Side-chain recognition between a nanobody and a DUF4826 protein

The starting design was a 114-residue nanobody that sat with all three complementarity-determining regions (CDRs) against a helical surface of its target, a DUF4826 domain-containing protein from Gammaproteobacteria. Every structure and binding outcome described here came from computation rather than experiment.

Target sequence: MVQELPPMTEEEHATWVRTQFQNANAHLAEHGLLSDRVLTKESRYLAPFVALWRFSIQGMQEQVWVITGDLPNDHIDASVAEKPREALRHFCYRWQLKADKLLANEAAVSQEDHALAQTFIKGAENVFPLTEMEELWVEES

Starting nanobody: QVQLVETGGGLVQPGGSLRLSCTASGFNIRYYFMTWYRQAPGKQRELVAVIGSPSGRTNYTDSVRGRFTISRDNTKNMVYLQMNSLKPEDTAVYYCNVFGGDSWGQGTQVTVSS

Co-folded model of the target and the binder:
């Protein structure tokens, strides 16, 4: 019998979203960026796995996509992907590229780099099914 | 240098089958989700099928689900698309690529015509 996660309560869901918001802003701050506002209509919250944020950035015209959850935190310039499905697909691609680069010289890959590459591989594997579930993206079309 | 070479296209009658092959060079496909796209005349390129790695999980656009099967052979650095029960609307140039990738080969023409 396959084990299933229990359904989240409304309170647990809200707490999870708040935690992901804090994680997203912490990630941006580590990269010298301060969010201005969340574009909520373009953001997606797939608890407890993935939060995808679209932020405007203080002092900049450019916006960013930020991804948080049970995966590597990351961000890309919003010019790379206009809509949230495109953004999620791009994070999947970006992590494949990062893993490939970390493993490029197989004989010389450190244990630390190998472990980091595995987190990107797992992140891409976890995100991919979400990018291809048509029901999640109906509002974009 | 990244290269993707598609082969196996041709002219086929409705209801027929074709198997497309994609040979990748310049990189190891085992770290990438691999895709087939198609582009009919006057239309935008559309995703047809994708296969993940290492899971091998697949997904298909609705119009081909149940008729097409994507597969991969990481040891040969190859991706395949088995196309069964072909219909005239499947007529297109077919391309393989890395999922989300920006490097395109010449593609292979599939024409389904009575």
């Amino acid at each position: 019998m396959v084990q299933e996660l229990p359904p989240m309560t409304e309170e647990e869901h809200a707490t999870w979203v708040r935690t992901q918001f804090q994680n997203a802003n912490a990630h941006l701050a580590e990269h010298g960026l301060l969010s201005d506002r969340v574009l909520t209509k373009e953001s997606r919250y797939l608890a407890p796995f993935v939060a995808l944020w679209r932020f405007s950035i203080q002092g900049m015209q450019e916006q960013v996509w930020v991804i948080t959850g049970d995966l590597p935190n990351d961000h890309i310039d919003a010019s790379v992907a206009e809509k949230p499905r495109e953004a999620l697909r791009h994070f999947c691609y970006r992590w494949q590229l990062k893993a490939d680069k970390l493993l490029a010289n197989e004989a010389a890959v450190s244990q630390e780099d190998h472990a980091l590459a595995q987190t990107f591989i797992k992140g891409a594997e976890n995100v991919f099914p979400l990018t291809e579930m048509e029901e999640l993206w109906v509002e974009e079309s | 240098q990244v290269q993707l070479v598609e082969t196996g296209g041709g002219l086929v009658q409705p209801g027929g089958s074709l198997r497309l092959s994609c040979t990748a060079s310049g990189f190891n496909i085992r770290y990438y989700f691999m895709t087939w796209y198609r582009q009919a005349p006057g239309k935008q390129r559309e995703l047809v099928a994708v296969i993940g790695s290492p899971s091998g999980r697949t997904n298909y656009t609705d119009s081909v689900r149940g008729r097409f099967t994507i597969s991969r052979d990481n040891t040969k650095n190859m991706v395949y698309l088995q196309m069964n029960s072909l219909k005239p609307e499947d007529t297109a140039v077919y391309y393989c690529n890395v999922f989300g990738g920006d490097s395109w080969g010449q593609g292979t023409q599939v024409t389904v015509s009575s």

Residues are numbered sequentially along each chain, without an antibody numbering scheme. In the nanobody's CDR1, Arg30 formed a salt bridge with target Glu106, while Tyr31, Tyr32 and Phe33 covered a patch that included target Gln96, Asp100, Leu103 and Phe128. CDR2 gathered around target Glu125 with several hydrogen bonds. In CDR3, Val98 rested on target Tyr93, and Phe99 lay among target Arg89, Cys92, Phe128 and Glu132. Each substitution was made in the working design, the best sequence up to that point, and judged against it.

Trial 1. Changing tyrosine 31 to lysine was predicted to be deleterious. The tyrosine had lain against target Asp100 and Leu103 and hydrogen-bonded to Glu106, whereas lysine kept only the Asp100 contact. Elsewhere, binder Phe33 lost target Ala124, and binder Gly100 gained a backbone hydrogen bond to target His90. A positive charge near two acidic residues apparently could not replace the ring and its hydroxyl.

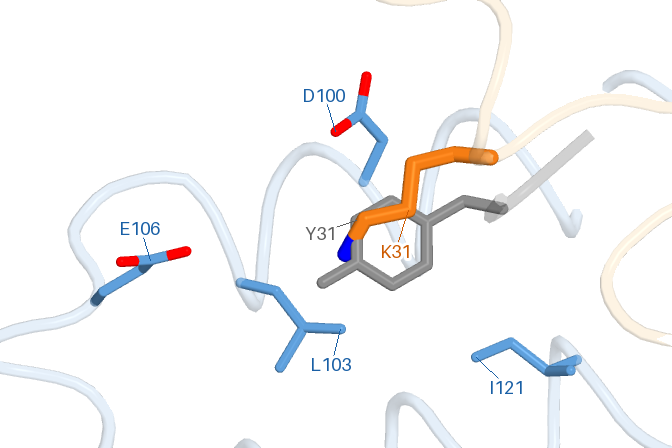
Tyrosine 31 (gray) to lysine (orange), with target Asp100, Leu103, Glu106 and Ile121 (blue). The close-ups each come from a single predicted structure, whose polar contacts are dashed; the description keeps to bonds found in a majority of the models.

Trial 2. Proline 54 to asparagine, in CDR2, ranked lower. Proline had fitted against target Ile121 and Glu125, and asparagine offered only a backbone hydrogen bond to Glu125. The loss of nonpolar contact, and perhaps of loop rigidity, probably outweighed that bond.

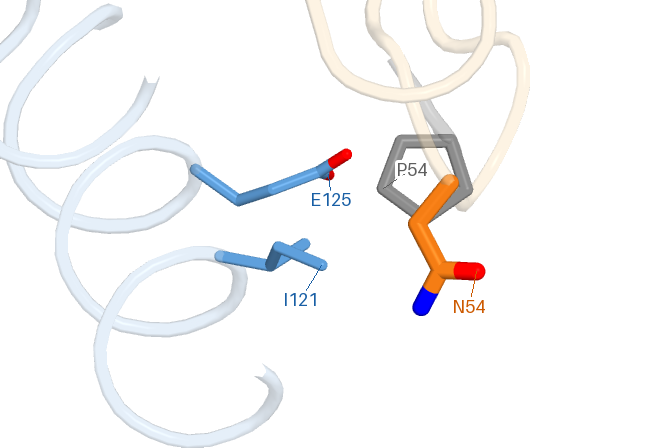
Proline 54 to asparagine, with target Ile121 and Glu125.

Trial 3. The substitution of serine 55 to histidine was predicted to destabilize the complex severely. Serine had hydrogen-bonded to target Glu125 through both backbone and side chain. The variant could not be placed reliably, which suggested that an imidazole ring did not fit where the small hydroxyl had.

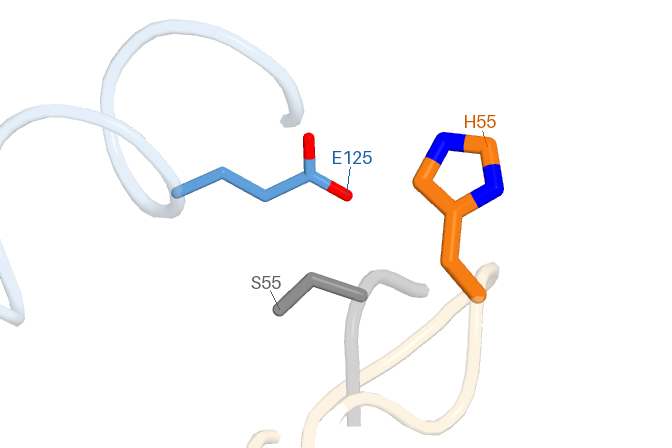
Serine 55 to histidine, beside target Glu125.

Trial 4. Phenylalanine 99 to leucine, in CDR3, was predicted to be beneficial. Leucine kept target Arg89 and Phe128 but gave up Cys92 and Glu132. Meanwhile binder Tyr31 gained a backbone hydrogen bond to target Gln96, and binder Val50 and Arg57 reached target Glu132 and Phe128, respectively. The smaller hydrophobic side chain may have let the other loops settle closer. Leu99 entered the working design.

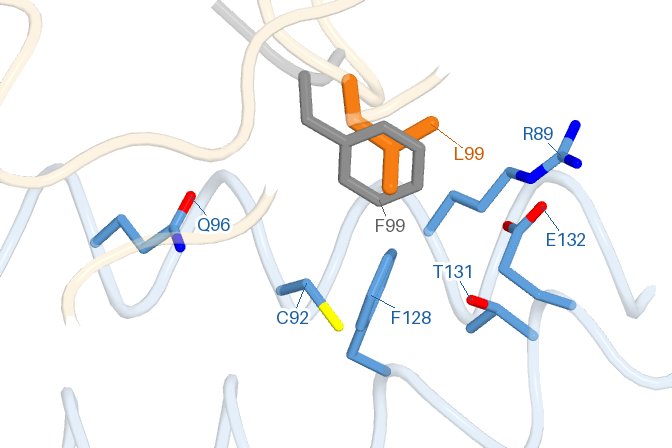
Phenylalanine 99 to leucine, with target Arg89, Cys92, Gln96, Phe128, Thr131 and Glu132.

Trial 5. With tyrosine 32 changed to asparagine, the design ranked far lower. In the working design this CDR1 tyrosine touched target Tyr93, Gln96, Leu97 and Asp100 and hydrogen-bonded to Asp100. The variant had no dependable binding geometry. Asparagine can form hydrogen bonds, but was probably too short to span these turns of helix.

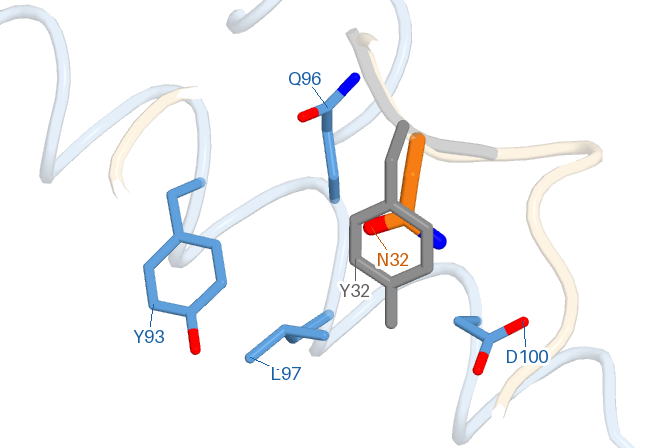
Tyrosine 32 to asparagine, with target Tyr93, Gln96, Leu97 and Asp100.

Trial 6. Tyrosine 32 to isoleucine was predicted to be strongly deleterious, and the nanobody's placement became uncertain. Hydrophobicity alone seemed insufficient, since a branched aliphatic group supplies neither a flat face for the target helix nor a hydroxyl for its Asp100.

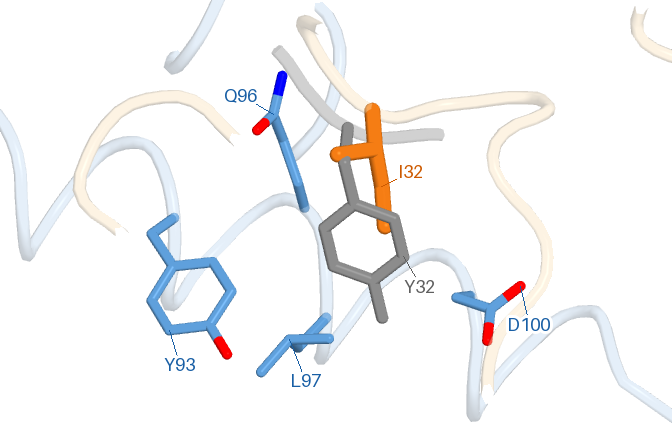
Tyrosine 32 to isoleucine, with target Tyr93, Gln96, Leu97 and Asp100.

Trial 7. Changing phenylalanine 33 to tyrosine was predicted to destabilize the complex. The ring stayed against target Gln96, Glu125 and Phe128 but lost its packing with Cys92 and Ala124. Its new hydroxyl bonded to the backbone of target Ala124 and Glu125 and to the Glu125 side chain, while binder Ser53 and Ser55 lost their backbone bonds to that glutamate. The added hydrogen bonds appeared to come at the expense of the existing CDR2 network.

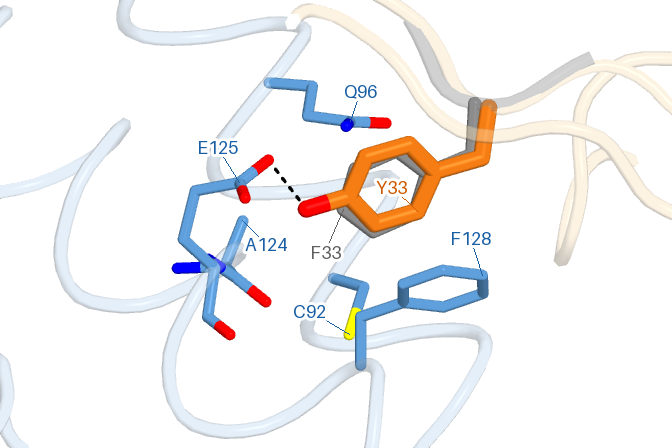
Phenylalanine 33 to tyrosine, with target Cys92, Gln96, Ala124, Glu125 and Phe128.

Trial 8. Glycine 100 to asparagine, in CDR3, ranked much lower. Glycine's backbone hydrogen bond to target His90 gave way to contacts with Arg89 and Tyr93, and the three interactions that had arrived with binder Leu99 disappeared. Making room for a side chain here may have undone the closer seating.

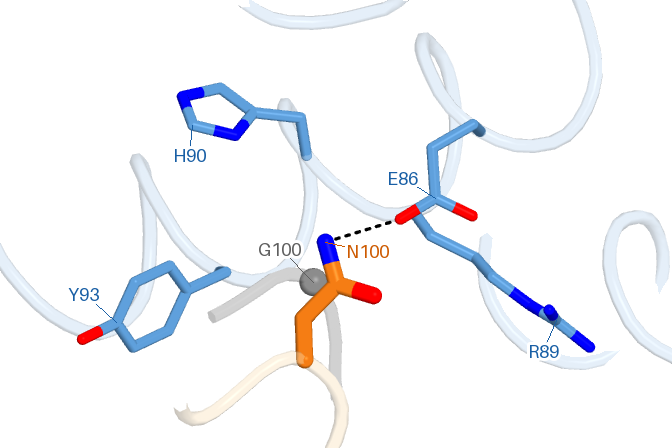
Glycine 100 to asparagine, with target Glu86, Arg89, His90 and Tyr93.

Trial 9. Glycine 52 to tyrosine, in CDR2, was predicted to be neutral. Glycine had only grazed target Glu125, whereas the ring leaned on it and the nanobody shifted. Binder Tyr31, Phe33 and Leu47 gained contacts with target Glu106, Ile121 and Phe128, respectively, while binder Tyr31, Tyr32 and Phe33 lost those with target Gln96, Tyr93 and Cys92. Gains and losses seemingly cancelled, and glycine was retained.

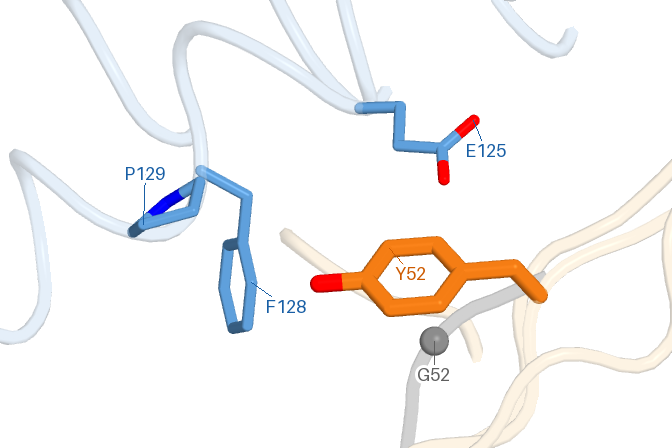
Glycine 52 to tyrosine, with target Glu125, Phe128 and Pro129.

Trial 10. Threonine 58 to arginine left the ranking about unchanged. Neither residue made a lasting contact with the target, which probably explained why this CDR2 position tolerated the added length and charge. The substitution was not kept.

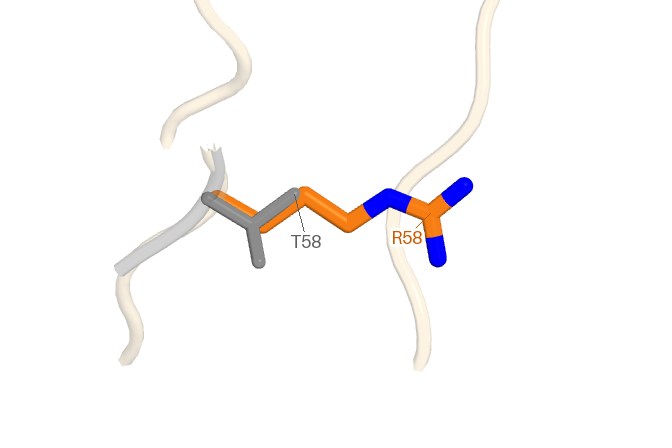
Threonine 58 to arginine, with no target residue near enough to be drawn.

Trial 11. Tyrosine 32 to leucine was predicted to destabilize the complex greatly, and no trustworthy arrangement of the two chains emerged. Leucine branches farther from the backbone than isoleucine does, so the shared result pointed to the missing ring and hydroxyl more than to the site of branching.

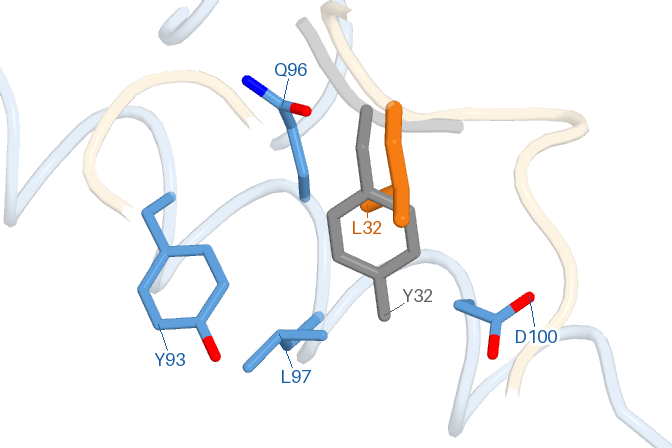
Tyrosine 32 to leucine, with target Tyr93, Gln96, Leu97 and Asp100.

Trial 12. The substitution of tyrosine 32 to proline ranked far lower and yielded no well-defined complex. Proline probably could not cover the stretch from target Tyr93 to Asp100, and its constrained backbone may also have disturbed the flanking aromatic residues of CDR1.

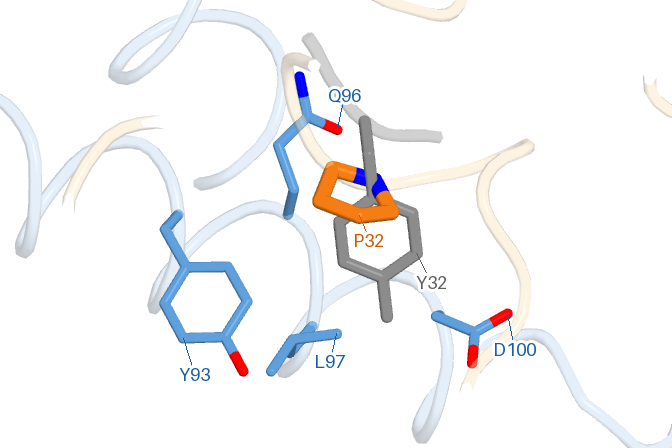
Tyrosine 32 to proline, with target Tyr93, Gln96, Leu97 and Asp100.

Trial 13. Glycine 100 to leucine was predicted to be highly deleterious. Where glycine had brought its backbone up to target His90, leucine left the binding mode unresolved. A polar and a nonpolar side chain had now both fared badly, suggesting a need for glycine's small size or conformational freedom.

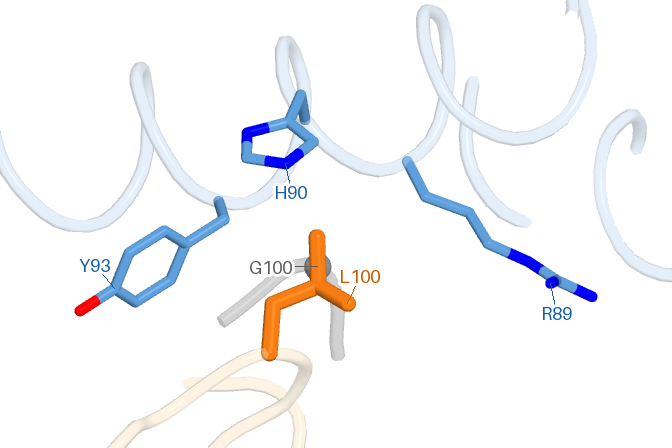
Glycine 100 to leucine, with target Arg89, His90 and Tyr93.

Trial 14. Changing tyrosine 32 to glutamate gave a design that ranked much lower and could not be positioned with confidence. Besides removing the ring, the substitution would have put a negative charge near target Asp100, plausibly turning a hydrogen bond into a repulsion.

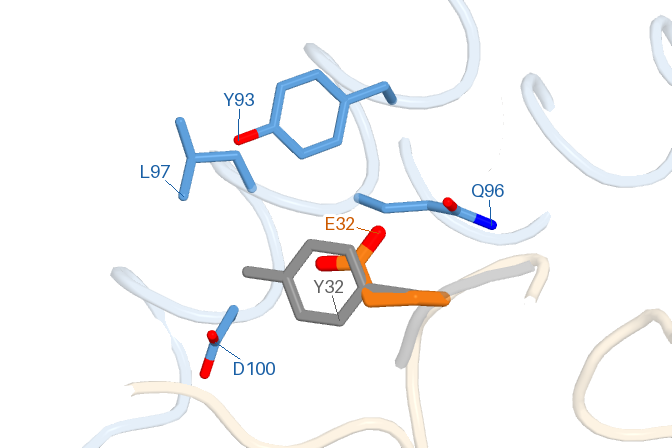
Tyrosine 32 to glutamate, with the variant laid onto the earlier design's pose beside target Tyr93, Gln96, Leu97 and Asp100.

Trial 15. Glycine 101 to serine, in CDR3, was predicted to stabilize the complex. Glycine had scarcely reached target Tyr93, whereas serine rested against it, with no other contact changing. The small side chain probably filled spare room beside the ring. Ser101 joined Leu99 in the working design.

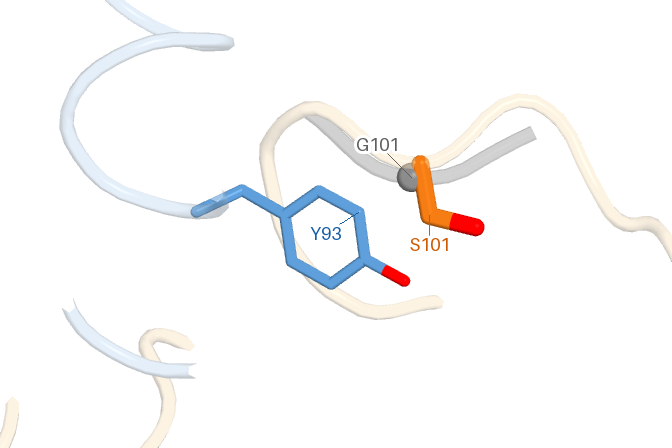
Glycine 101 to serine, beside target Tyr93.

Trial 16. Glycine 52 to tyrosine, now alongside Ser101, was again predicted to be neutral. The ring lay on target Glu125, where glycine had only brushed Glu125 and Phe128. Binder Phe33 and Leu47 made the same gains as in trial 9, and Leu99 added a backbone hydrogen bond to target Gln96, but the same three CDR1 contacts were lost. The working design kept its glycine.

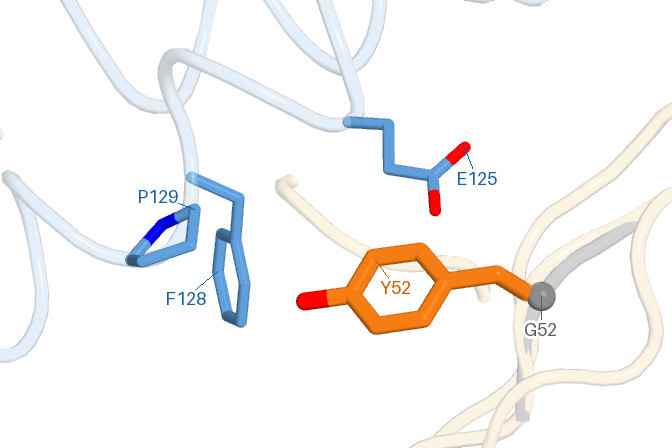
Glycine 52 to tyrosine, with the old binder laid onto the new pose beside target Glu125, Phe128 and Pro129.

Trial 17. Asparagine 59 to aspartate, in CDR2, ranked lower. Asparagine had lain against target Glu132 and hydrogen-bonded to both its backbone and side chain. Aspartate hardly met it, and binder Ser53 lost its backbone bond to target Glu125. The likely cause was the exchange of a hydrogen-bond donor for a carboxylate facing another carboxylate.

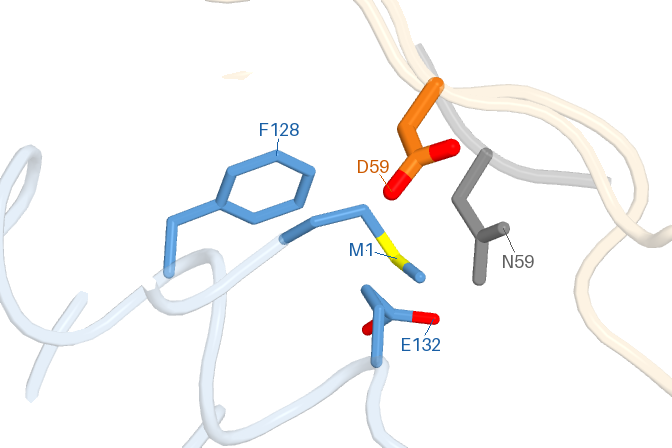
Asparagine 59 to aspartate, with target Met1, Phe128 and Glu132.

The best design overall carried two substitutions, phenylalanine 99 to leucine and glycine 101 to serine. It ranked far higher than the starting design, and its interface was predicted with confidence.

Final nanobody: QVQLVETGGGLVQPGGSLRLSCTASGFNIRYYFMTWYRQAPGKQRELVAVIGSPSGRTNYTDSVRGRFTISRDNTKNMVYLQMNSLKPEDTAVYYCNVLGSDSWGQGTQVTVSS

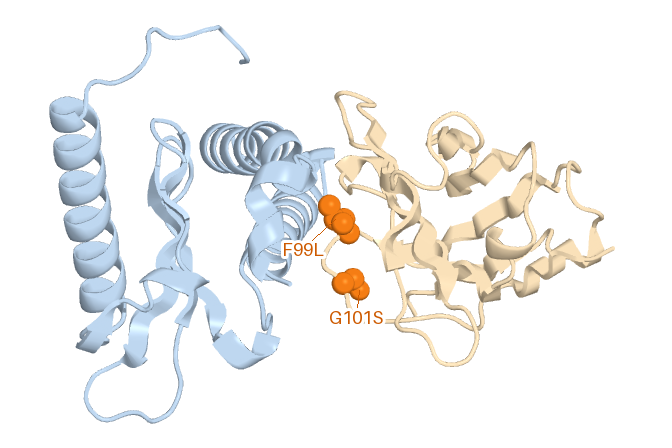
The final complex, with the target in pale blue, the nanobody in pale orange and the substituted side chains, Leu99 and Ser101, as orange spheres.

Against this target, the predictions favored an aromatic CDR1: Tyr31 over target Asp100 and Leu103, Phe33 without a hydroxyl beside target Ala124 and Phe128, and above all Tyr32, for which no polar, aliphatic or acidic replacement tried came close. In CDR2 they favored Pro54 against target Ile121 and compact, neutral hydrogen-bond donors, Ser55 and Asn59, facing target Glu125 and Glu132. In CDR3 they preferred modest size, with leucine at 99, glycine at 100 and serine at 101, while larger residues at binder positions 52 and 58 brought no predicted gain. They disfavored bulk at binder positions 55 and 100, acidic side chains opposite the target's carboxylates, and new hydrogen bonds that displaced those already made with target Glu125.